Scientist: Which surface of the target, holo-[acyl-carrier-protein] synthase, does this 64-residue minibinder cover?

Target sequence: MILGIGTDIVNIDRIGKIYNKFPHRFAHRILSTQEEVIYGQFQNNEQKIRYLAKRFAAKEAFVKALGIGMGDISFRDISILNDARGKPYIKFAKTIEFNMELSISDEHDYAVAFVVLWA

Starting binder: RRRYRRLRIALGVEDPRFDKRLEALGVDVSDEEDIEIMVFFIKKITGTDKSDEELKALIRRILQ

In silico complex, binder last:
């Protein structure tokens, strides 16, 4: 049974603009502590910007899929990680009683994410 | 910050998920960099044509 669906599309250049203005503060507001460790390994600004754009889109999609339930949610409580095969997945700090599936795609100009919550 | 409902109404946003999406950003409205990030986020999710200064004034009035 599908409990929720969320999608979000993000203009990568728009992320680039806010990143260039507040590179440390913006990343801190979007990324979990675990994601910040991975993020800190990137040396190329384009890699950082694309990482942020994909995580922003995925977390927005997740929040939209949750709807108005589950109380207070912080982007920092959500980790978008990759398994050994490179598949992205959601790790969420709060206890949940549903399954989560995530797909992320990016192009030159955009990142898009799609989240399904199901039981 | 439950005051996001007042901000949503002031911006004419119909989607109540606005409140939770903005809350997820976790900004400190006493911090100027966080206010700038909130302005970016509001522009992205609403498409408003309000200026950055108009949005900052609205944020400070409603959320501070």
């Amino acid at each position: 049974m599908i409990l929720g669906i969320g999608t979000d599309i993000v203009n990568i250049d728009r992320i680039g603009k806010i990143y260039n203005k507040f590179p440390h503060r913006f990343a801190h507001r979007i990324l979990s502590t675990q994601e910040e460790v991975i993020y800190g390994q990137f040396q190329n600004n384009e890699q950082k910007i694309r990482y942020l754009a994909k995580r922003f889109a995925a977390k927005e999609a997740f929040v939209k899929a949750l709807g108005i339930g589950m109380g207070d949610i912080s982007f920092r409580d959500i980790s978008i990680l990759n398994d050994a095969r490179g598949k992205p997945y959601i790790k969420f700090a709060k206890t949940i009683e549903f399954n989560m599936e995530l797909s992320i795609s990016d192009e030159h100009d955009y990142a898009v994410a799609f989240v399904v919550l199901w039981a | 910050r439950r005051r996001y409902r007042r901000l949503r109404i002031a911006l004419g946003v119909e989607d109540p998920r606005f409140d939770k999406r903005l809350e997820a950003l976790g900004v400190d409205v006493s911090d100027e960099e966080d206010i700038e990030i909130m302005v970016f986020f509001i522009k992205k999710i609403t498409g408003t044509d309000k200026s950055d200064e108009e949005l900052k004034a609205l944020i400070r009035r409603i959320l501070q």

Colleague: A largely helical face. The target offers hydrophobic side chains such as Ile18, Phe26, Phe56 and Phe75, a basic patch of Lys21, Arg25 and Arg29, and the acidic Asp8 and Glu60. The binder covers it mainly with its second and third helices. All structures and outcomes here are computed predictions rather than measurements. Each mutant changes the binder and is compared with the reference, the best design so far.

Scientist: Take phenylalanine 41 to arginine with isoleucine 45 to threonine. In the third helix, Phe41 lies against target Phe56, Glu60 and Phe75, while Ile45 grazes Glu60. Would this pair mature affinity?

Colleague: No, it erodes predicted affinity. Arg41 forms a salt bridge with target Glu60 but leaves Phe75, and Thr45 has no steady partner. The bridge may not repay the cost of placing a charge among aromatic rings, though either change could be responsible.

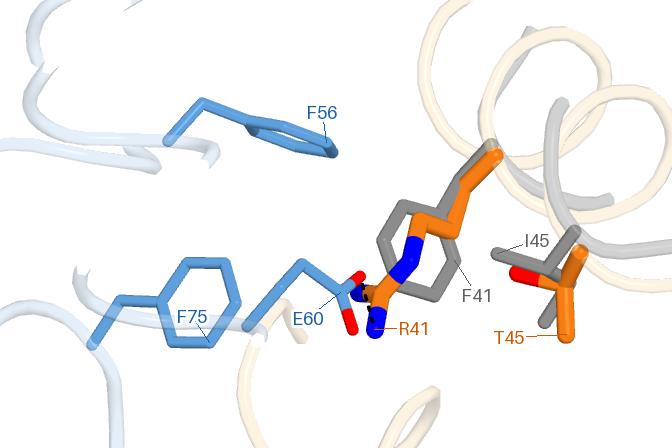
Phenylalanine 41 to arginine and isoleucine 45 to threonine, with old side chains gray, new ones orange, and target Phe56, Glu60 and Phe75 blue. Each close-up shows one of several predicted models, with close polar atoms joined by dashes; some don't hold up in repeat predictions, and the text doesn't count them.

Scientist: Binder Leu25 touches target Phe75, and binder Phe40 nestles among Arg14, Ile15, Ile18 and Phe26. True or false: leucine 25 to arginine with phenylalanine 40 to valine would favor binding.

Colleague: False; it is predicted to disfavor binding greatly. No reliable bound arrangement emerges. Shrinking one hydrophobic side chain and charging another plausibly undermines the packing.

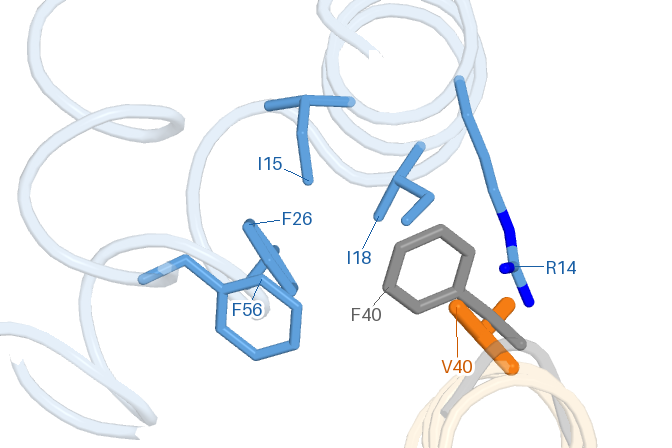
Phenylalanine 40 to valine, beside target Arg14, Ile15, Ile18 and Phe26.

Scientist: In the second helix, Ala24 rests on target Ser74 and Phe75, with backbone hydrogen bonds to Ile73 and Phe75. Estimate whether alanine 24 to serine improves, impairs or maintains binding.

Colleague: It likely impairs it, by the prediction. Ser24 keeps only target Phe75, and binder Arg17 loses its bond to the target's Lys64 backbone. A hydroxyl may fit poorly where the backbones approach so closely.

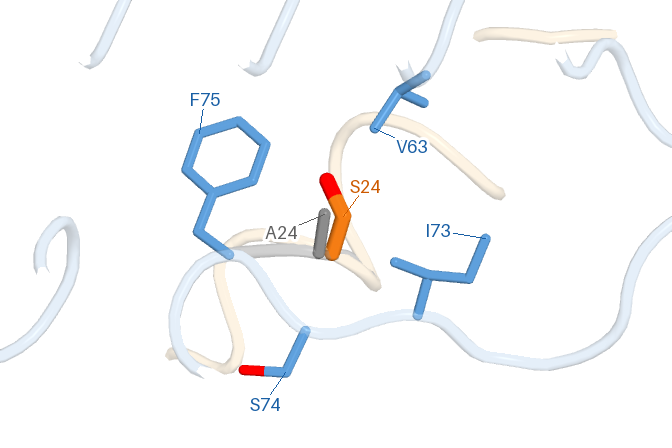
Alanine 24 to serine, beside target Ile73, Ser74 and Phe75.

Scientist: Binder Arg21 pairs with target Glu60 near the like-charged Lys64, and binder Leu25 meets Phe75. What does arginine 21 to threonine with leucine 25 to tyrosine do to the strength of the complex?

Colleague: It weakens the modelled complex. Tyr25 adds target Phe56 and a hydrogen bond to Glu60, but Thr21 hardly reaches the target. The ring's gains may not cover that loss.

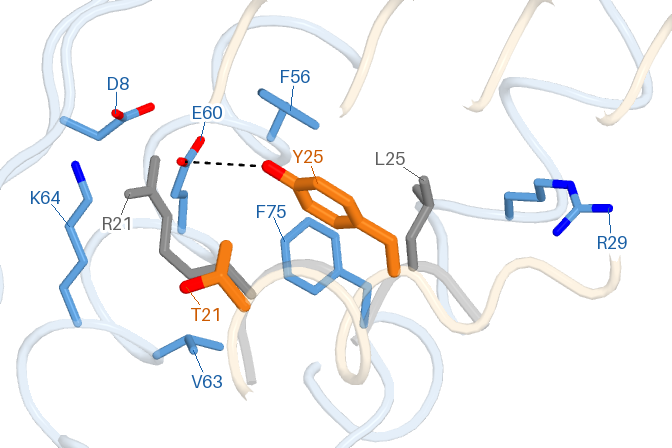
Arginine 21 to threonine and leucine 25 to tyrosine, beside target Phe56, Glu60, Lys64 and Phe75.

Scientist: Binder Pro16 touches target Ile68, while binder Glu36 pairs with Lys21 and leans on Phe22. With proline 16 to leucine and glutamate 36 to arginine, does the binder become less sticky?

Colleague: Yes, far less sticky in the prediction, which cannot place it with confidence. Arg36 could repel target Lys21, although the proline change may also contribute.

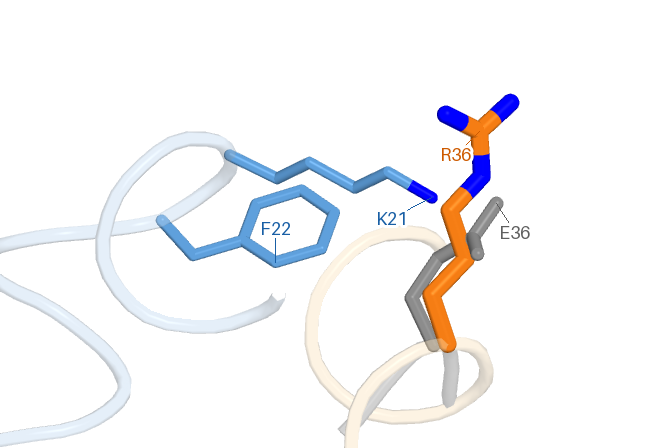
Glutamate 36 to arginine, beside target Lys21 and Phe22.

Scientist: Binder Ala24 hugs the target backbone at Ile73 and Phe75, and Asp31, in a binder loop, pairs with target Arg25. Would alanine 24 to tyrosine with aspartate 31 to threonine mature affinity?

Colleague: No, computed affinity erodes. Tyr24 reaches target Val63 and Gly67 but loses the backbone bond to Ile73, and Thr31 gives up the salt bridge. Crowding and the missing charge are both plausible causes.

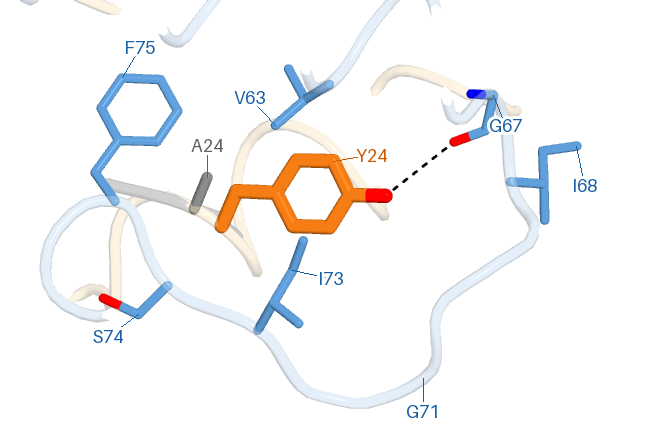
Alanine 24 to tyrosine, beside target Val63, Gly67, Ile73 and Phe75.

Scientist: Binder Arg21 bridges to target Glu60. Binder Lys44 bridges to Asp8 and touches Arg14 and Phe56. True or false: arginine 21 to glutamine with lysine 44 to histidine would favor binding.

Colleague: True, as predicted, and this mutant becomes the reference. Gln21 hydrogen-bonds to target Glu60, while His44 bonds to Asp8 and rests against Val10 and Phe56. Both acids keep partners, and repulsion from target Lys64 is probably relieved, but neither change can be credited alone.

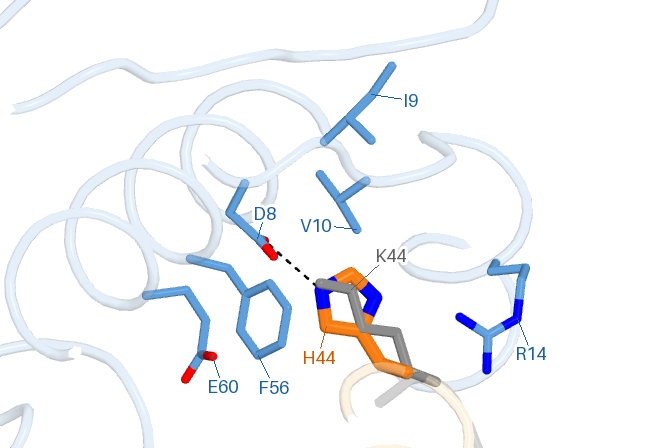
Lysine 44 to histidine, beside target Asp8, Val10, Arg14 and Phe56.

Scientist: Binder Gln21 now bonds to target Glu60. What is your estimate for glutamine 21 to proline?

Colleague: It is expected to impair binding. Pro21 touches target Glu60 and Val63 but cannot donate a hydrogen bond, and it may distort the second helix.

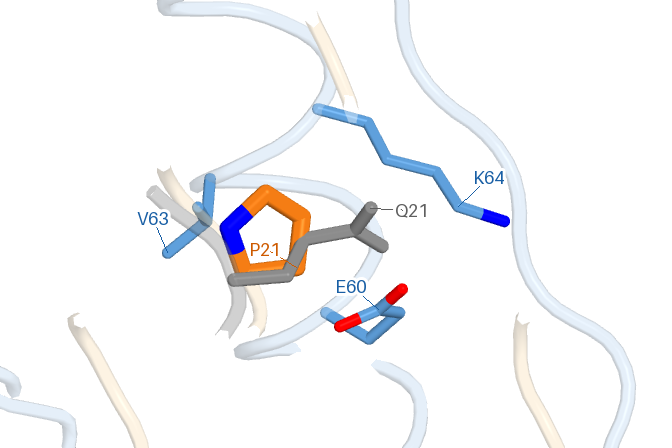
Glutamine 21 to proline, beside target Glu60, Val63 and Lys64.

Scientist: Binder Leu25 touches target Phe75, and the backbone of binder Gly26 bonds to Arg29. What does leucine 25 to tryptophan with glycine 26 to aspartate do to the complex?

Colleague: It is predicted to weaken it. Asp26 keeps the backbone bond, and Trp25 adds target Arg29, Ile30, Phe56 and Glu60. However, binder Phe41 loses Glu60 and Phe75, suggesting that the two rings compete for space.

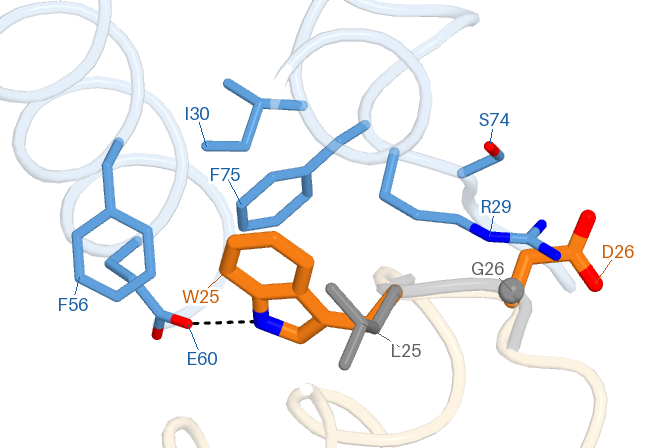
Leucine 25 to tryptophan and glycine 26 to aspartate, beside target Arg29, Phe56, Glu60 and Phe75.

Scientist: Binder Lys20 touches target Ile68 and bonds to the backbone of Gly69 and Gly71, while binder Val27 skims Arg29. With lysine 20 to valine and valine 27 to alanine, is the binder less sticky?

Colleague: No, it is modelled as stickier, and both changes join the reference. Val20 keeps target Ile68 without the hydrogen bonds, and Ala27 still only skims Arg29. The contacts do not explain this gain.

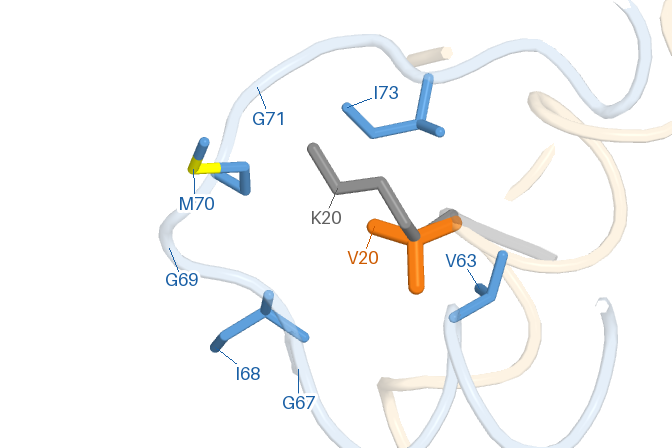
Lysine 20 to valine, beside target Ile68, Gly69 and Gly71.

Scientist: Binder Leu25 meets target Phe75, and binder Glu33 touches Phe22 and pairs with Arg25. Would leucine 25 to phenylalanine with glutamate 33 to glutamine count as affinity-maturing?

Colleague: No, predicted affinity stays about flat, so the reference stands. Phe25 adds target Arg29 and Phe56, while Gln33 keeps both neighbors without the salt bridge, and binder Phe41 loses Phe75. Gains and losses may cancel.

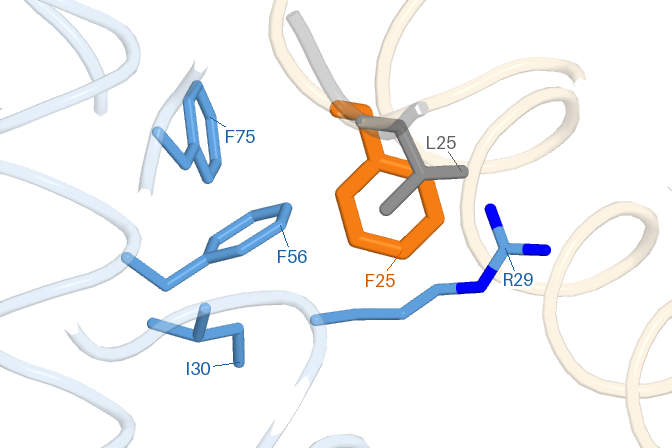
Leucine 25 to phenylalanine, beside target Arg29, Phe56 and Phe75.

Scientist: Binder Asp34 bridges to target Arg25 and Arg29, and binder Phe41 contacts Phe56, Glu60 and Phe75. True or false: aspartate 34 to asparagine with phenylalanine 41 to tyrosine would favor binding.

Colleague: False; the prediction strongly disfavors it. Asn34 trades salt bridges for hydrogen bonds. Tyr41 bonds to target Glu60, which binder Gln21 stops bonding to. Lost charge pairing and competition for Glu60 could both matter.

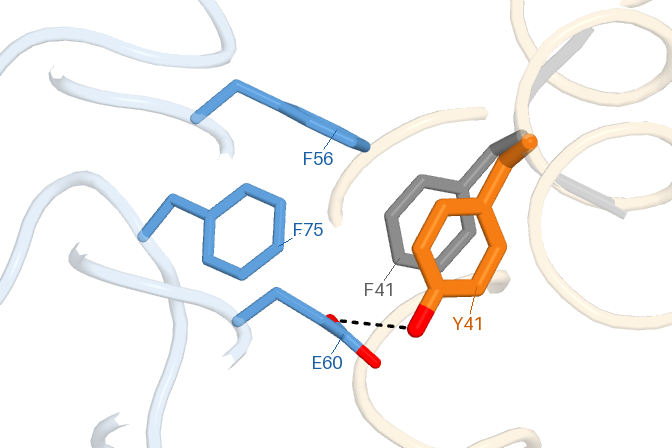
Phenylalanine 41 to tyrosine, beside target Phe56, Glu60 and Phe75.

Scientist: Estimate the effect of changing only that partner of the two target arginines, aspartate 34 to leucine.

Colleague: It likely impairs binding, as modelled. Leu34 still lies against target Arg25 and Arg29 but cannot balance their charge, which suggests that the carboxylate matters here.

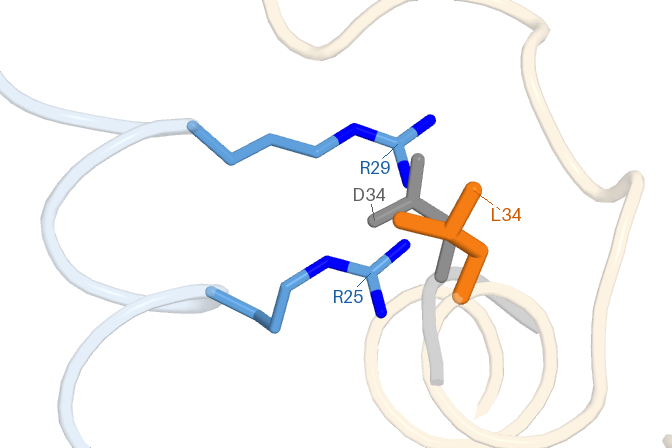
Aspartate 34 to leucine, beside target Arg25 and Arg29.

Scientist: Now combine aspartate 34 to leucine with glutamate 36 to aspartate. Asp34 pairs with those arginines, and Glu36 with target Lys21. What happens to the strength of the complex?

Colleague: Its predicted strength falls sharply. Leu34 touches only target Arg29, and Asp36 keeps Phe22 but loses Lys21. Since the drop exceeds that for Leu34 alone, glutamate's extra reach probably matters, at least in this setting.

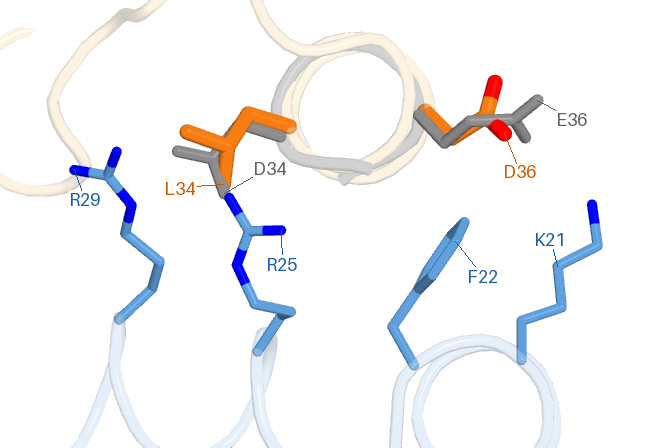
Aspartate 34 to leucine and glutamate 36 to aspartate, beside target Lys21, Phe22, Arg25 and Arg29.

Scientist: Binder Gln21 bonds to target Glu60 and touches Lys64, while binder Ile37 sits among Ile18, Phe22, Arg25 and Phe26. Does glutamine 21 to phenylalanine with isoleucine 37 to leucine make the binder less sticky?

Colleague: Yes, it is expected to be less sticky. Phe21 lies against target Glu60, Val63 and Lys64 with no hydrogen bond, and Leu37 swaps Phe22 for Arg29. The lost bond or the shifted packing may be the cost.

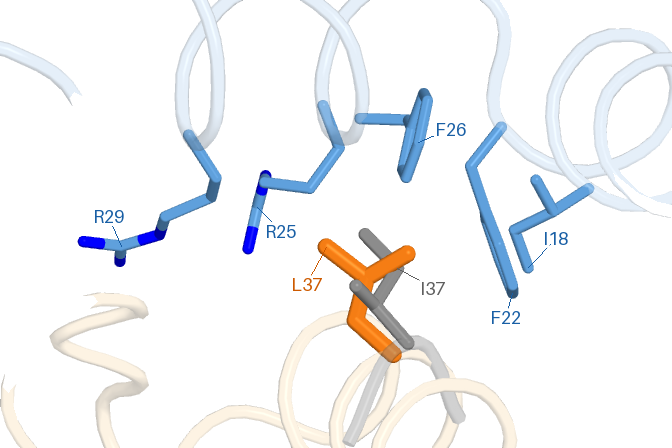
Isoleucine 37 to leucine, beside target Ile18, Phe22, Arg25, Phe26 and Arg29.

Scientist: Asp28, in the binder's loop, only brushes target Arg29. Would aspartate 28 to isoleucine mature affinity?

Colleague: No, computed affinity erodes severely. Ile28 makes a backbone hydrogen bond to target Arg29, and the contacts offer no clear explanation. Aspartate might support the loop's shape or complement the basic patch from a distance.

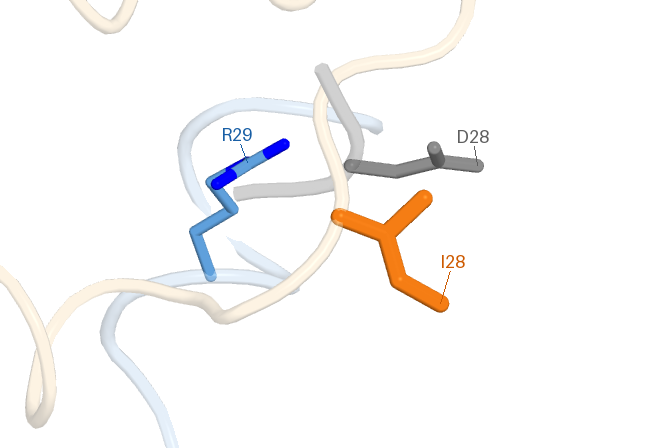
Aspartate 28 to isoleucine, beside target Arg29.

Scientist: Binder Phe41 still rests on target Phe56, Glu60 and Phe75. True or false: phenylalanine 41 to glutamine would favor binding.

Colleague: True in the prediction, and the change enters the reference. Gln41 hydrogen-bonds to target Glu60, and binder Val20 and Ala24 gain Val63. A slim, neutral amide may suit this spot. Arginine and tyrosine also engage Glu60, but they are larger, and their mutants carry second changes.

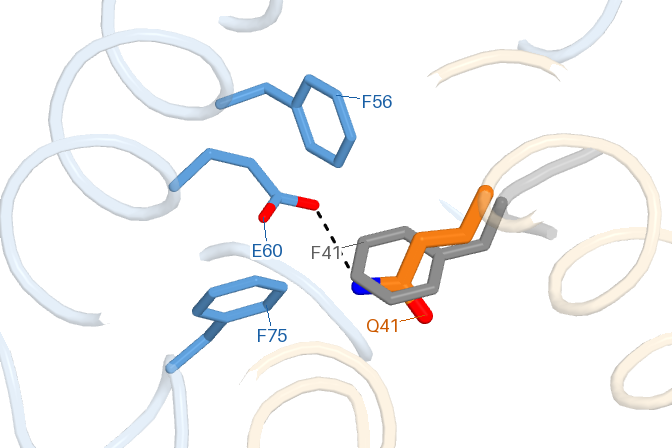
Phenylalanine 41 to glutamine, beside target Phe56, Glu60 and Phe75.

Scientist: Binder Gln21 bonds to target Glu60, and binder Glu33 lies against Phe22 and Arg25. How would you estimate glutamine 21 to leucine with glutamate 33 to tyrosine?

Colleague: It is predicted to impair binding. Tyr33 keeps the same neighbors, while Leu21 touches target Glu60, Val63 and Lys64 without a hydrogen bond. That loss recurs with proline and phenylalanine, making it a likely cause, though tyrosine may contribute.

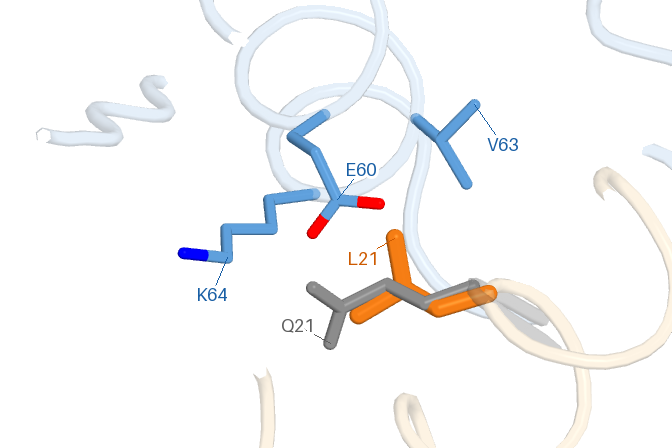
Glutamine 21 to leucine, beside target Glu60, Val63 and Lys64.

Scientist: Binder Glu23 sits near another negative charge, target Asp72. What does glutamate 23 to glutamine do to the strength of the complex?

Colleague: Nothing notable is predicted, and the reference stays. Gln23 rests against target Asp72. The repulsion is perhaps mild to begin with, screened by water.

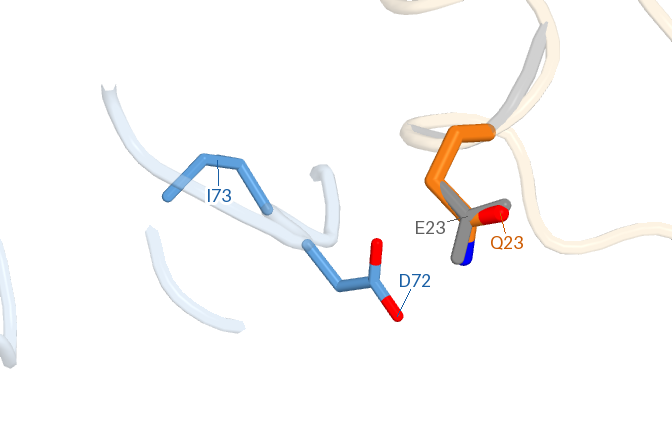
Glutamate 23 to glutamine, beside target Asp72 and Ile73.

Scientist: Which design comes out best overall?

Colleague: The one carrying lysine 20 to valine, arginine 21 to glutamine, valine 27 to alanine, phenylalanine 41 to glutamine and lysine 44 to histidine. It is predicted to bind far better than the start, with a confidently modelled interface.

Final sequence: RRRYRRLRIALGVEDPRFDVQLEALGADVSDEEDIEIMVFQIKHITGTDKSDEELKALIRRILQ

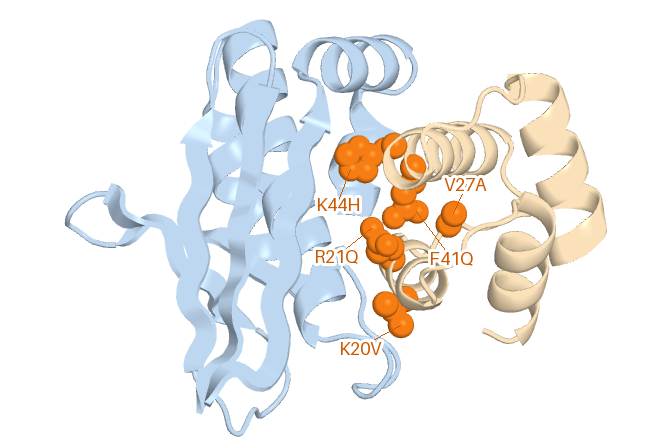
The whole final complex, with the target pale blue, the binder pale orange, and side chains that differ from the start as orange spheres.

Scientist: So what does this target want from a binder?

Colleague: At its acids, the predictions favor hydrogen-bonding partners: binder Gln21 and Gln41 for target Glu60, and binder His44 for Asp8. At its basic patch they favor acids, especially binder Asp34 for target Arg25 and Arg29, and the longer Glu36 for Lys21. They also favor keeping binder Asp28, despite its scant contact.

Binder Ile37 and Phe40 cover the hydrophobic surface around target Ile18 and Phe26. Binder Leu25 meets Phe75, and the small Ala24 lets the two backbones bond.

The predictions argue against enlarging binder position 24, making 21 nonpolar, or removing the acids at 28 and 34. From paired changes, and so less certainly, they also discourage shrinking 40, shortening or reversing the charge of 36, and placing tyrosine or tryptophan at 25. Extra contacts alone do not ensure better predicted binding, particularly when they displace a neighbor's.